The target is ferrous iron transport protein A from a Bacillota bacterium.

Target sequence: MPLPFAPIGKQLRIVKIRGEEKNNKHLAALGLVPGESILLMSEQNGAVVINVKESRLGLDRAVSMGIEVVVIA

Starting antibody Fv, numbered sequentially along each chain: VH: QVQLVESGGGVVQPGRSLRLSCAASGFTVSSYRMHWVRQAPGKGLEWVAVISYKQSLQYYADSVKGRFTISRDNSKNTLYLQMNSLRAEDTAVYYCARGYIDGGIRLNLFDIWGQGTMVTVSS VL: DIQMTQSPSTLSASVGDRVTITCRASQSIYNELAWYQQKPGKAPKLLIYKSSSLFSGVPLRFSGSGSGTEFTLTISSLQPDDFATYYCQQYNGIPTFGQGTKVEIK

Modelled complex:
């Protein structure tokens, strides 16, 4: 499921990032790549706040809807 | 009591359009993730689409992306599925379904289902 | 997508029998597995979520277990009302269902 449809407060793993390669390189520089673990802190109309490697990051709707995740224990 | 009632199914030719409706009673449709799930005759269940609670965020199965649109009319407490460019493989019973909320956490499983409406796409 | 494989496809049983249905996921889904019962011409009904949590109003003879990739639904003593088709569904990713298991009267 896209990140905005994942459960808030659960540990997630990125399984796929959709979008243009240029934008995906920017996400990779922020530590957002397939296999990375993230925590969904909040969601409002597709905009999200996440934790990745103890850093808090805001992503807009267009970006967050391109990040597919699964829940990990 | 909570209830979902689908309507708008029928027999149509390939390439045509159809709009399904799902009238909700006993709860506010915008307070839940709402989904469409379909079942081809003699086959299993396939998730089709979701619309977010209170917001206008949607997501679709790859098999229907670009052809189907999920929407909601809050004043009528009603969910819709607009189906364009219909194909024979879209032939199914279409259910609307309410996303379950477990202790305040919204999940993509379904606690309330409608009775379904049949869509047949044939020449 | 996460593929769900159910077994058996069809199961013949008598009233009072212990019935076990299995569901396997193509990758770990943690505990994010639901079970549904469907009778002919009717919508599915939720039985179990989170692998083992009984949904409100579901008889105690139904139970679920498993985590990761292997899950079971058990009916401890089959009743006449339990002859139906059963589906597993994962919600760890994009929702996907098993092919179904039809439980028939012997």
């Amino acid at each position: 499921m896209p990140l905005p449809f994942a459960p808030i407060g659960k540990q997630l793993r990125i399984v796929k990032i959709r979008g243009e390669e240029k934008n995906n390189k920017h996400l990779a520089a922020l530590g957002l790549v397939p296999g990375e673990s993230i925590l969904l802190m909040s969601e409002q109309n597709g905009a999200v706040v996440i934790n990745v490697k103890e850093s808090r990051l805001g992503l807009d709707r267009a970006v967050s809807m391109g990040i597919e995740v699964v829940v990990i224990a | 009591q909570v209830q979902l009632v689908e309507s708008g199914g029928g027999v149509v030719q390939p390439g045509r359009s159809l709009r399904l409706s799902c009238a909700a009673s006993g709860f506010t449709v915008s307070s839940y993730r709402m989904h469409w799930v379909r079942q081809a005759p003699g086959k299993g269940l396939e998730w089709v689409a979701v619309i977010s609670y209170k917001q206008s965020l949607q997501y679709y199965a790859d098999s229907v992306k670009g052809r189907f649109t999920i929407s909601r009319d809050n004043s009528k407490n009603t969910l819709y599925l607009q189906m364009n460019s219909l194909r024979a493989e879209d032939t199914a019973v279409y259910y609307c379904a309410r996303g379950y909320i477990d202790g305040g956490i919204r999940l993509n499983l379904f606690d309330i289902w409608g009775q379904g409406t049949m869509v047949t796409v044939s020449s | 997508d996460i593929q769900m494989t159910q077994s058996p496809s069809t199961l013949s049983a008598s009233v009072g029998d212990r019935v076990t249905i299995t569901c396997r996921a193509s990758q770990s889904i943690y505990n994010e597995l639901a079970w549904y019962q469907q009778k002919p011409g009717k919508a599915p009904k939720l039985l179990i979520y989170k692998s083992s949590s009984l949904f409100s109003g579901v008889p105690l003879r139904f139970s679920g277990s498993g985590s990761g990739t292997e899950f079971t639904l058990t009916i401890s003593s089959l009743q006449p009302d339990d002859f139906a088709t059963y589906y597993c569904q994962q919600y760890n990713g994009i929702p996907t269902f098993g092919q179904g298991t039809k439980v028939e009267i012997k």

All structures and binding changes here are computed predictions, not laboratory observations.

## Mutant 1

Problem: In CDR-L3, light-chain N92 rests on target V70 and hydrogen-bonds to V71's backbone, while light-chain P95 grazes target M1. Would N92M with P95M be expected to raise or lower binding relative to the starting design?

Solution: Lower it sharply, most likely. Methionine 92 keeps V70 and bonds to V71 through its backbone, but position 95 leaves M1. Losing proline's rigidity may unsettle the loop.

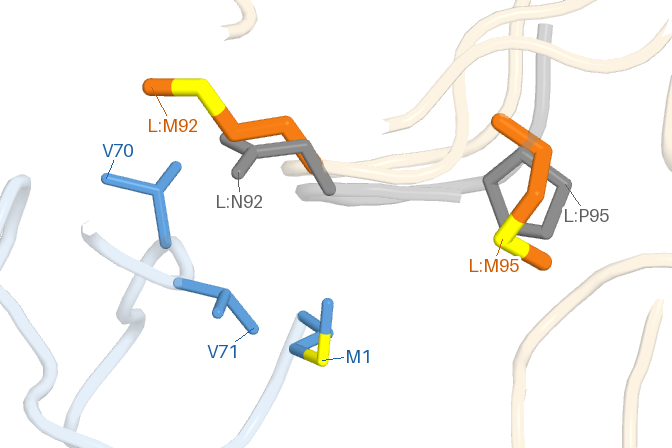
Light-chain N92M and P95M with target M1, V70 and V71; old side chains are gray, new ones orange and target residues blue. Only one of the repeated predictions is pictured each time, with dashes for its possible hydrogen bonds; the text goes by what most predictions agree on, which may be fewer bonds.

## Mutant 2

Problem: In CDR-H3, heavy-chain R106 brushes target P7, and heavy-chain N108 hydrogen-bonds to target F5's backbone. Is predicted binding lower or higher after R106I, N108T and light-chain P95M?

Solution: Much lower. None of the new residues holds a steady target contact. Both failed mutants share P95M, making it a suspect, though it is not isolated.

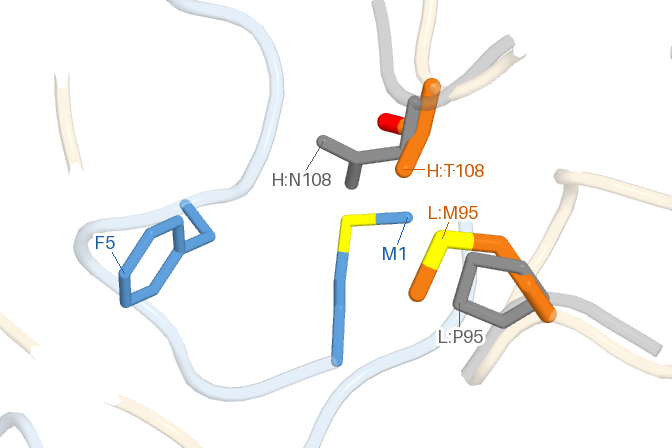
Heavy-chain N108T and light-chain P95M with target M1 and F5.

## Mutant 3

Problem: Light-chain N31, in CDR-L1, has no steady target contact. Does N31T weaken or strengthen predicted binding?

Solution: It strengthens it, and this mutant becomes the incumbent. Threonine makes no steady contact either, but light-chain N92 now nestles against target V71, so the benefit may be indirect.

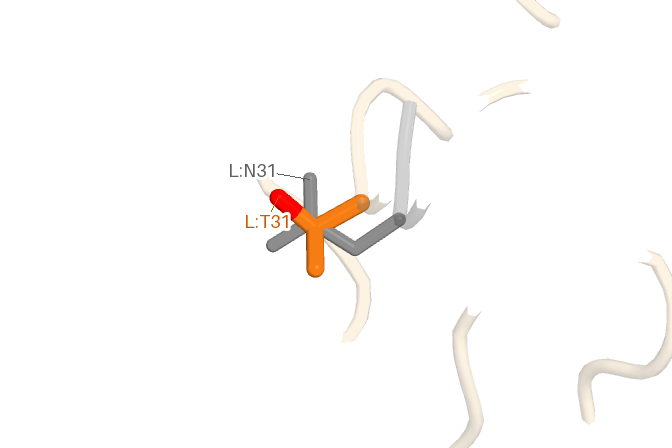
Light-chain N31T, with no target residue close enough to draw.

## Mutant 4

Problem: Heavy-chain R33, in CDR-H1, lies against target F5 and hydrogen-bonds to the P4 and F5 backbone. Light-chain Q27, in CDR-L1, skims target V70. Is R33I with Q27V predicted to bind better than, worse than or the same as the incumbent?

Solution: Worse. Both positions lose touch with the target. Isoleucine's side chain cannot hydrogen-bond and is probably too short to reach F5.

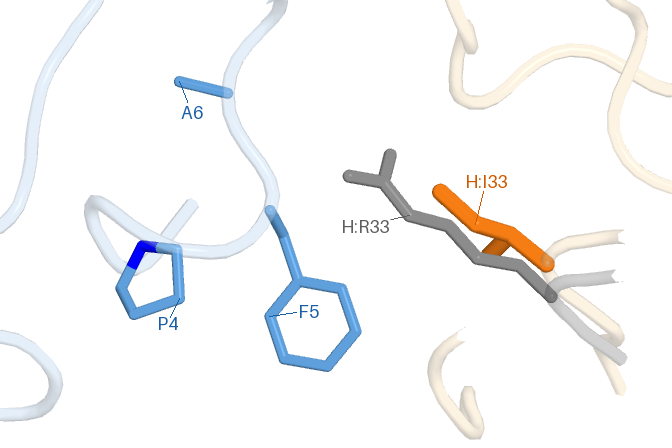
Heavy-chain R33I with target P4, F5 and A6.

## Mutant 5

Problem: Heavy-chain N108L removes the amide that bonds to target F5's backbone. Does the modelled binder become less sticky?

Solution: No, it is about equally sticky, and the incumbent stays. Leucine settles against target M1 and F5, so nonpolar contact apparently makes up for the lost bond.

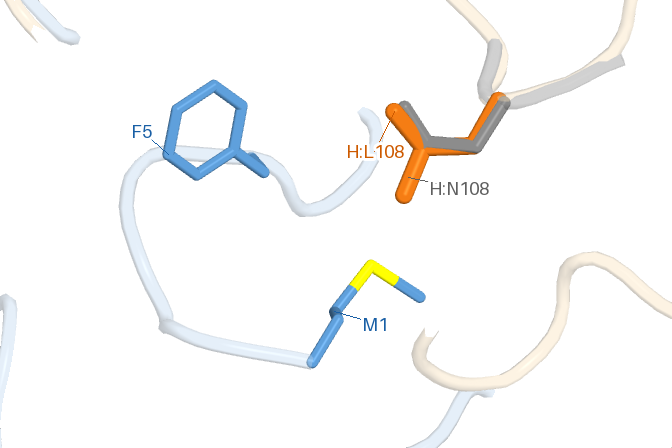
Heavy-chain N108L with target M1 and F5.

## Mutant 6

Problem: Heavy-chain L57, in CDR-H2, touches target P4, F5, R61 and M65. Light-chain I94, in CDR-L3, touches target M1. True or false: L57V with I94Y would cost some predicted binding.

Solution: True. Tyrosine keeps M1, while valine gives up P4 and picks up target N45. The shorter side chain may fill this site less well, though either replacement could be responsible.

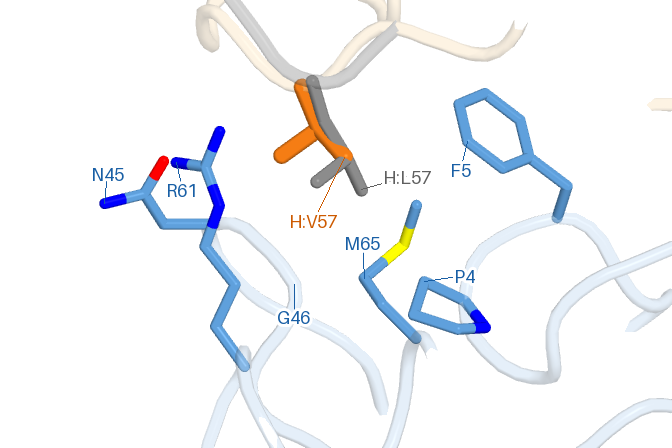
Heavy-chain L57V with target P4, F5, N45, G46, R61 and M65.

## Mutant 7

Problem: Heavy-chain N108 bonds to target F5, light-chain P95 grazes target M1, and light-chain F55, in CDR-L2, has no steady contact. Would N108Q, P95W and F55Y together be expected to raise or lower binding?

Solution: Lower it greatly, most likely. Glutamine preserves the bond and tyrosine stays clear of the target. Tryptophan leans on M1, but light-chain I94 loses it, again suggesting that the loop needs its proline.

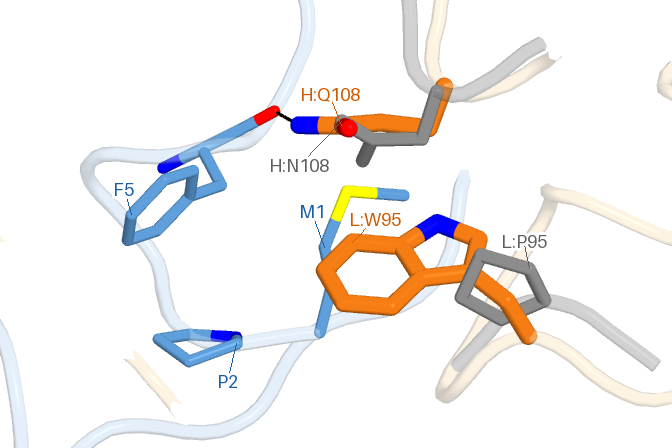
Heavy-chain N108Q and light-chain P95W with target M1, P2 and F5.

## Mutant 8

Problem: Heavy-chain R33 grips target P4 and F5, heavy-chain L107 in CDR-H3 brushes target P7, and light-chain Y30 in CDR-L1 covers target I72 and A73. Is computed binding lower or higher after R33Y, L107Y and Y30L?

Solution: Far lower. Tyrosine 33 keeps F5 without the backbone bonds, position 107 leaves P7, and leucine 30 trades A73 for V71. Heavy-chain N108 also loses its bond. These losses seem to outweigh a new salt bridge between heavy-chain D62 and target R18.

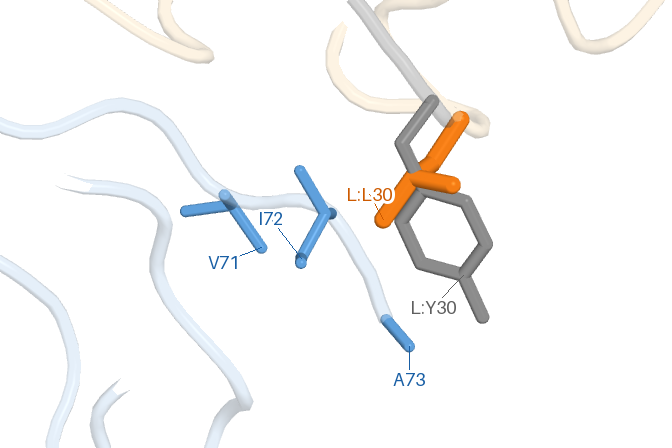
Light-chain Y30L with target V71, I72 and A73.

## Mutant 9

Problem: Heavy-chain S52, in CDR-H2, sits against target F5. Does S52W weaken or strengthen predicted binding?

Solution: It weakens it severely. Tryptophan reaches target P4 and hydrogen-bonds to E43, but the binder shifts, and its heavy chain loses the L57 contact with F5 and the I105 contact with P7. The ring is probably too bulky here.

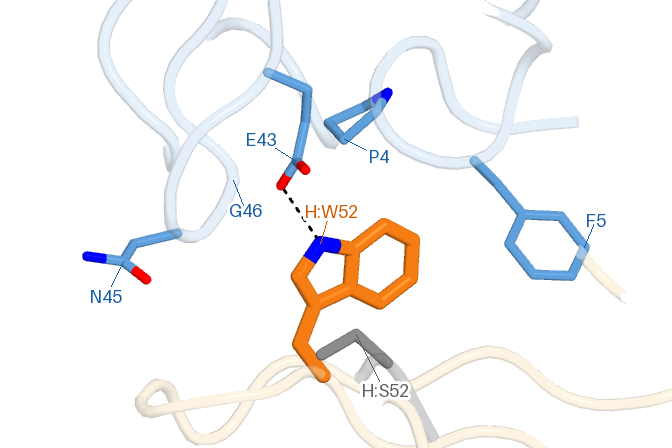
Heavy-chain S52W with target P4, F5, E43, N45 and G46.

## Mutant 10

Problem: Heavy-chain V29 in CDR-H1 and K54 in CDR-H2 have no steady target contacts. Is V29F with K54G predicted to bind better, worse or the same?

Solution: Better, and both replacements join the incumbent. Neither engages the target, but heavy-chain Y53 now hydrogen-bonds to target E43 and the N45 backbone, while heavy-chain Q55 and S56 lose contacts. Glycine may let the loop bend differently, though the credit cannot be divided.

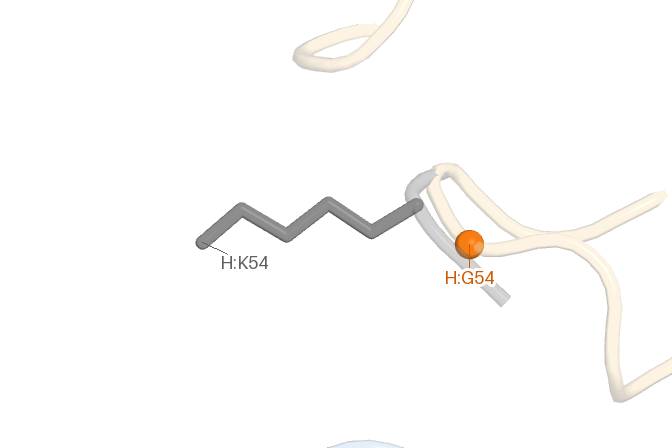
Heavy-chain K54G, with no target residue close enough to draw.

## Mutant 11

Problem: Heavy-chain R33 and S52 both adjoin target F5. With R33W and S52W, does the modelled binder become less sticky?

Solution: Yes, far less. Both rings touch F5, but position 33 loses its backbone bonds, and tryptophan 52 bonds to target E43 while heavy-chain Y53 lets go of it. Crowding is a likely cause.

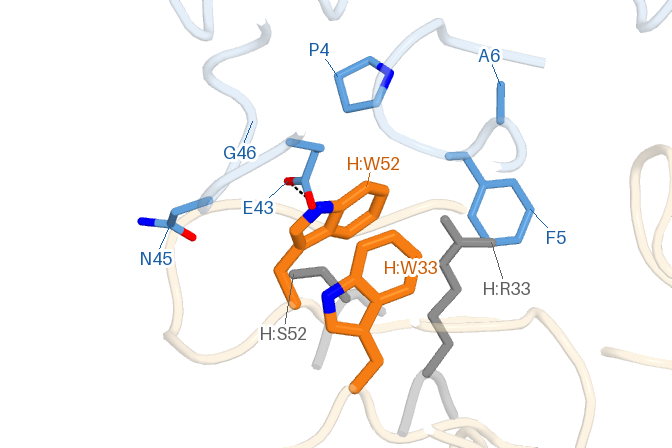
Heavy-chain S52W and R33W with target P4, F5, A6, E43, N45 and G46.

## Mutant 12

Problem: Light-chain N92 rests on target V70 and V71 and bonds to V71's backbone. True or false: N92S would cost some predicted binding.

Solution: False; binding is essentially retained, and the incumbent stays. Serine gives up the packing but bonds to V71 through both side chain and backbone, which apparently suffices.

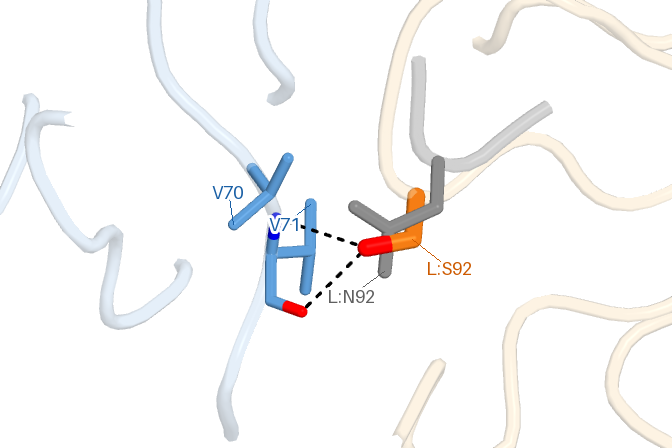
Light-chain N92S with target V70 and V71.

## Mutant 13

Problem: Light-chain N92 bonds to target V71, and its neighbour G93 skims target M1. Would N92M with G93A be expected to raise or lower binding?

Solution: Lower it markedly, most likely. Methionine touches both target valines but bonds only through its backbone, and alanine just brushes M1 and V70. Position 92 may need a polar side chain, or the loop may need glycine's flexibility.

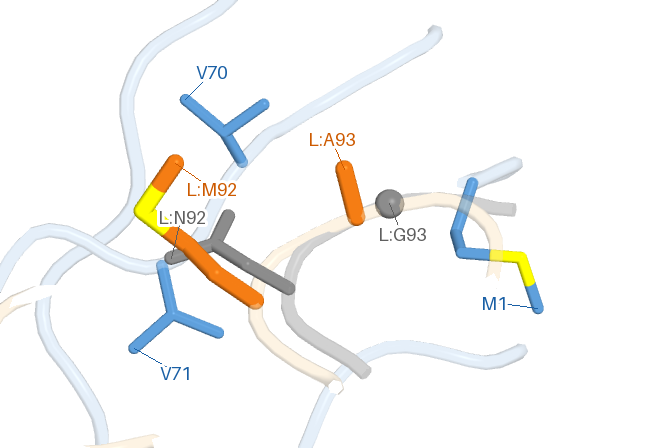
Light-chain N92M and G93A with target M1, V70 and V71.

## Mutant 14

Problem: Heavy-chain R33 holds target P4 and F5, while heavy-chain Q58, in CDR-H2, grazes target F5 and M65. Is predicted binding lower or higher after R33W and Q58W?

Solution: Much lower. Tryptophan 58 stays peripheral, and tryptophan 33 again touches F5 without the backbone bonds. Heavy-chain S52 loses F5 and Y53 loses target E43, perhaps displaced by the added bulk.

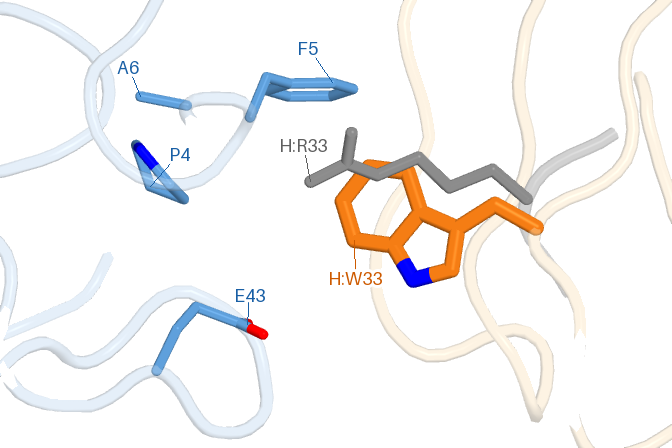
Heavy-chain R33W with target P4, F5, A6 and E43.

## Mutant 15

Problem: Heavy-chain S52V exchanges the serine against target F5 for a branched, nonpolar residue. Does it weaken or strengthen computed binding?

Solution: It weakens it greatly. Valine still meets F5, but heavy-chain Y53 loses its packing on target E43 and its bond to N45. As with tryptophan, the loop seems intolerant of extra size, or may miss serine's hydroxyl.

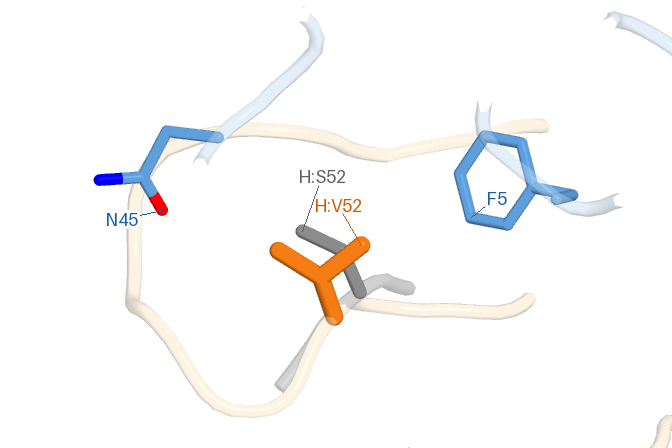
Heavy-chain S52V with target F5 and N45.

## Mutant 16

Problem: Heavy-chain V50, in CDR-H2, touches target F5. Heavy-chain L57 spans target P4, F5, G46, R61 and M65, and heavy-chain R106 brushes target P7. Is the V50I, L57Y and R106Y mutant predicted to bind better, worse or the same?

Solution: Worse. Isoleucine adds target M1, tyrosine 106 remains marginal, and tyrosine 57 adds N45 and a bond to E43. Heavy-chain Y53 loses contacts with those same residues, so tyrosine 57 may be competing with it.

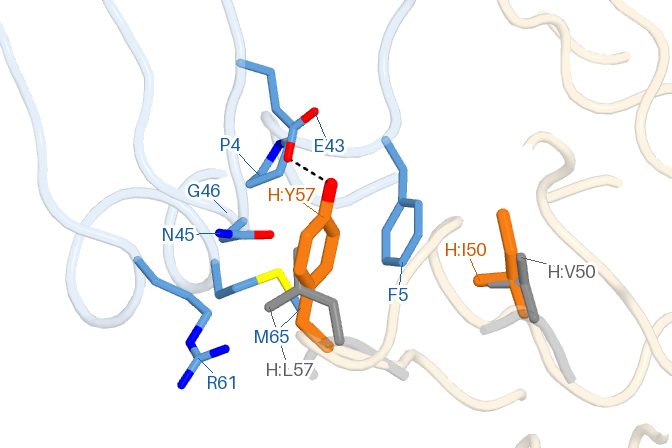
Heavy-chain L57Y and V50I with target P4, F5, E43, N45, G46, R61 and M65.

## Mutant 17

Problem: Heavy-chain R33 bonds to the target's P4 and F5 backbone, heavy-chain L57 lies between target F5 and R61, and light-chain N92 bonds to target V71. With R33H, L57E and N92S, does the modelled binder become less sticky?

Solution: No, it becomes stickier, and this mutant is the new incumbent. Histidine keeps F5 without the backbone bonds, and serine holds V71. Glutamate loses P4 but forms a salt bridge with R61 and bonds to target G46's backbone, despite the like charge of target E43 nearby. Since N92S alone changed little, the gain probably comes from the heavy chain, plausibly the salt bridge.

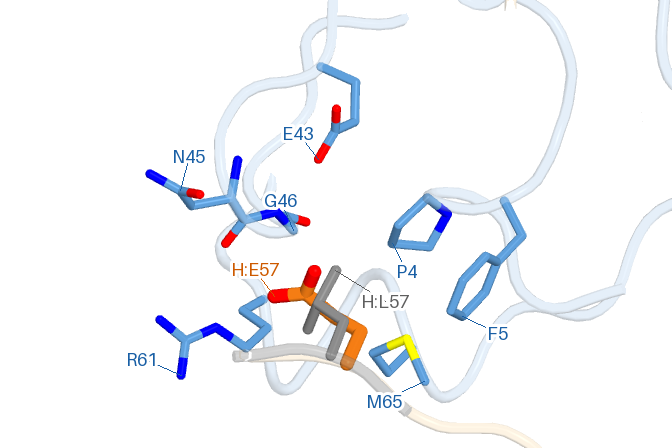
Heavy-chain L57E with target P4, F5, E43, N45, G46, R61 and M65.

## What the target wants

Mutant 17 is the best design overall, predicted to bind far better than the start. It carries heavy-chain V29F, R33H, K54G and L57E, and light-chain N31T and N92S.

Final sequence: VH: QVQLVESGGGVVQPGRSLRLSCAASGFTFSSYHMHWVRQAPGKGLEWVAVISYGQSEQYYADSVKGRFTISRDNSKNTLYLQMNSLRAEDTAVYYCARGYIDGGIRLNLFDIWGQGTMVTVSS VL: DIQMTQSPSTLSASVGDRVTITCRASQSIYTELAWYQQKPGKAPKLLIYKSSSLFSGVPLRFSGSGSGTEFTLTISSLQPDDFATYYCQQYSGIPTFGQGTKVEIK

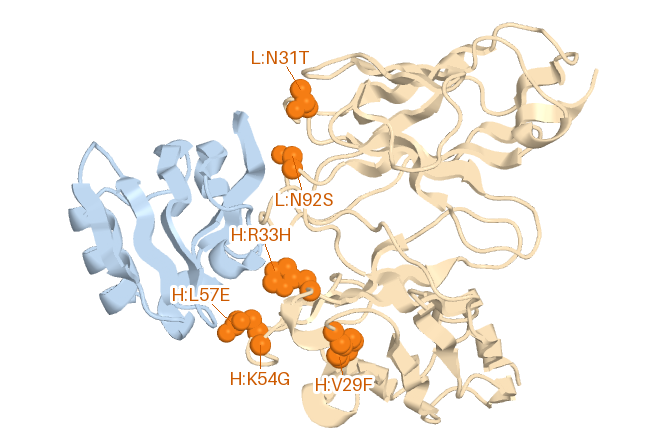
The final complex, with the target pale blue, the binder pale orange and side chains that differ from the start as orange spheres.

The predictions favor a snug enclosure for target F5, formed by heavy-chain H33, V50, S52 and E57. Heavy-chain position 52 does best as a small serine, while 108 accepts asparagine for bonding or leucine for packing. Target R61 appears to suit an acid at heavy-chain 57, and target E43 and N45 suit hydrogen bonds from heavy-chain Y53.

On the light chain, the predictions favor a small polar residue at 92 for the backbone of target V71, tyrosine at 30 over target I72 and A73, and nonpolar I94 and P95 beside target M1. Positions without direct contact, such as light-chain 31, can also help.

They disfavor valine or tryptophan at heavy-chain 52. Isoleucine, tyrosine or tryptophan at heavy-chain 33, methionine at light-chain 92 and replacement of light-chain P95 also look best avoided, though these were tried only in combinations.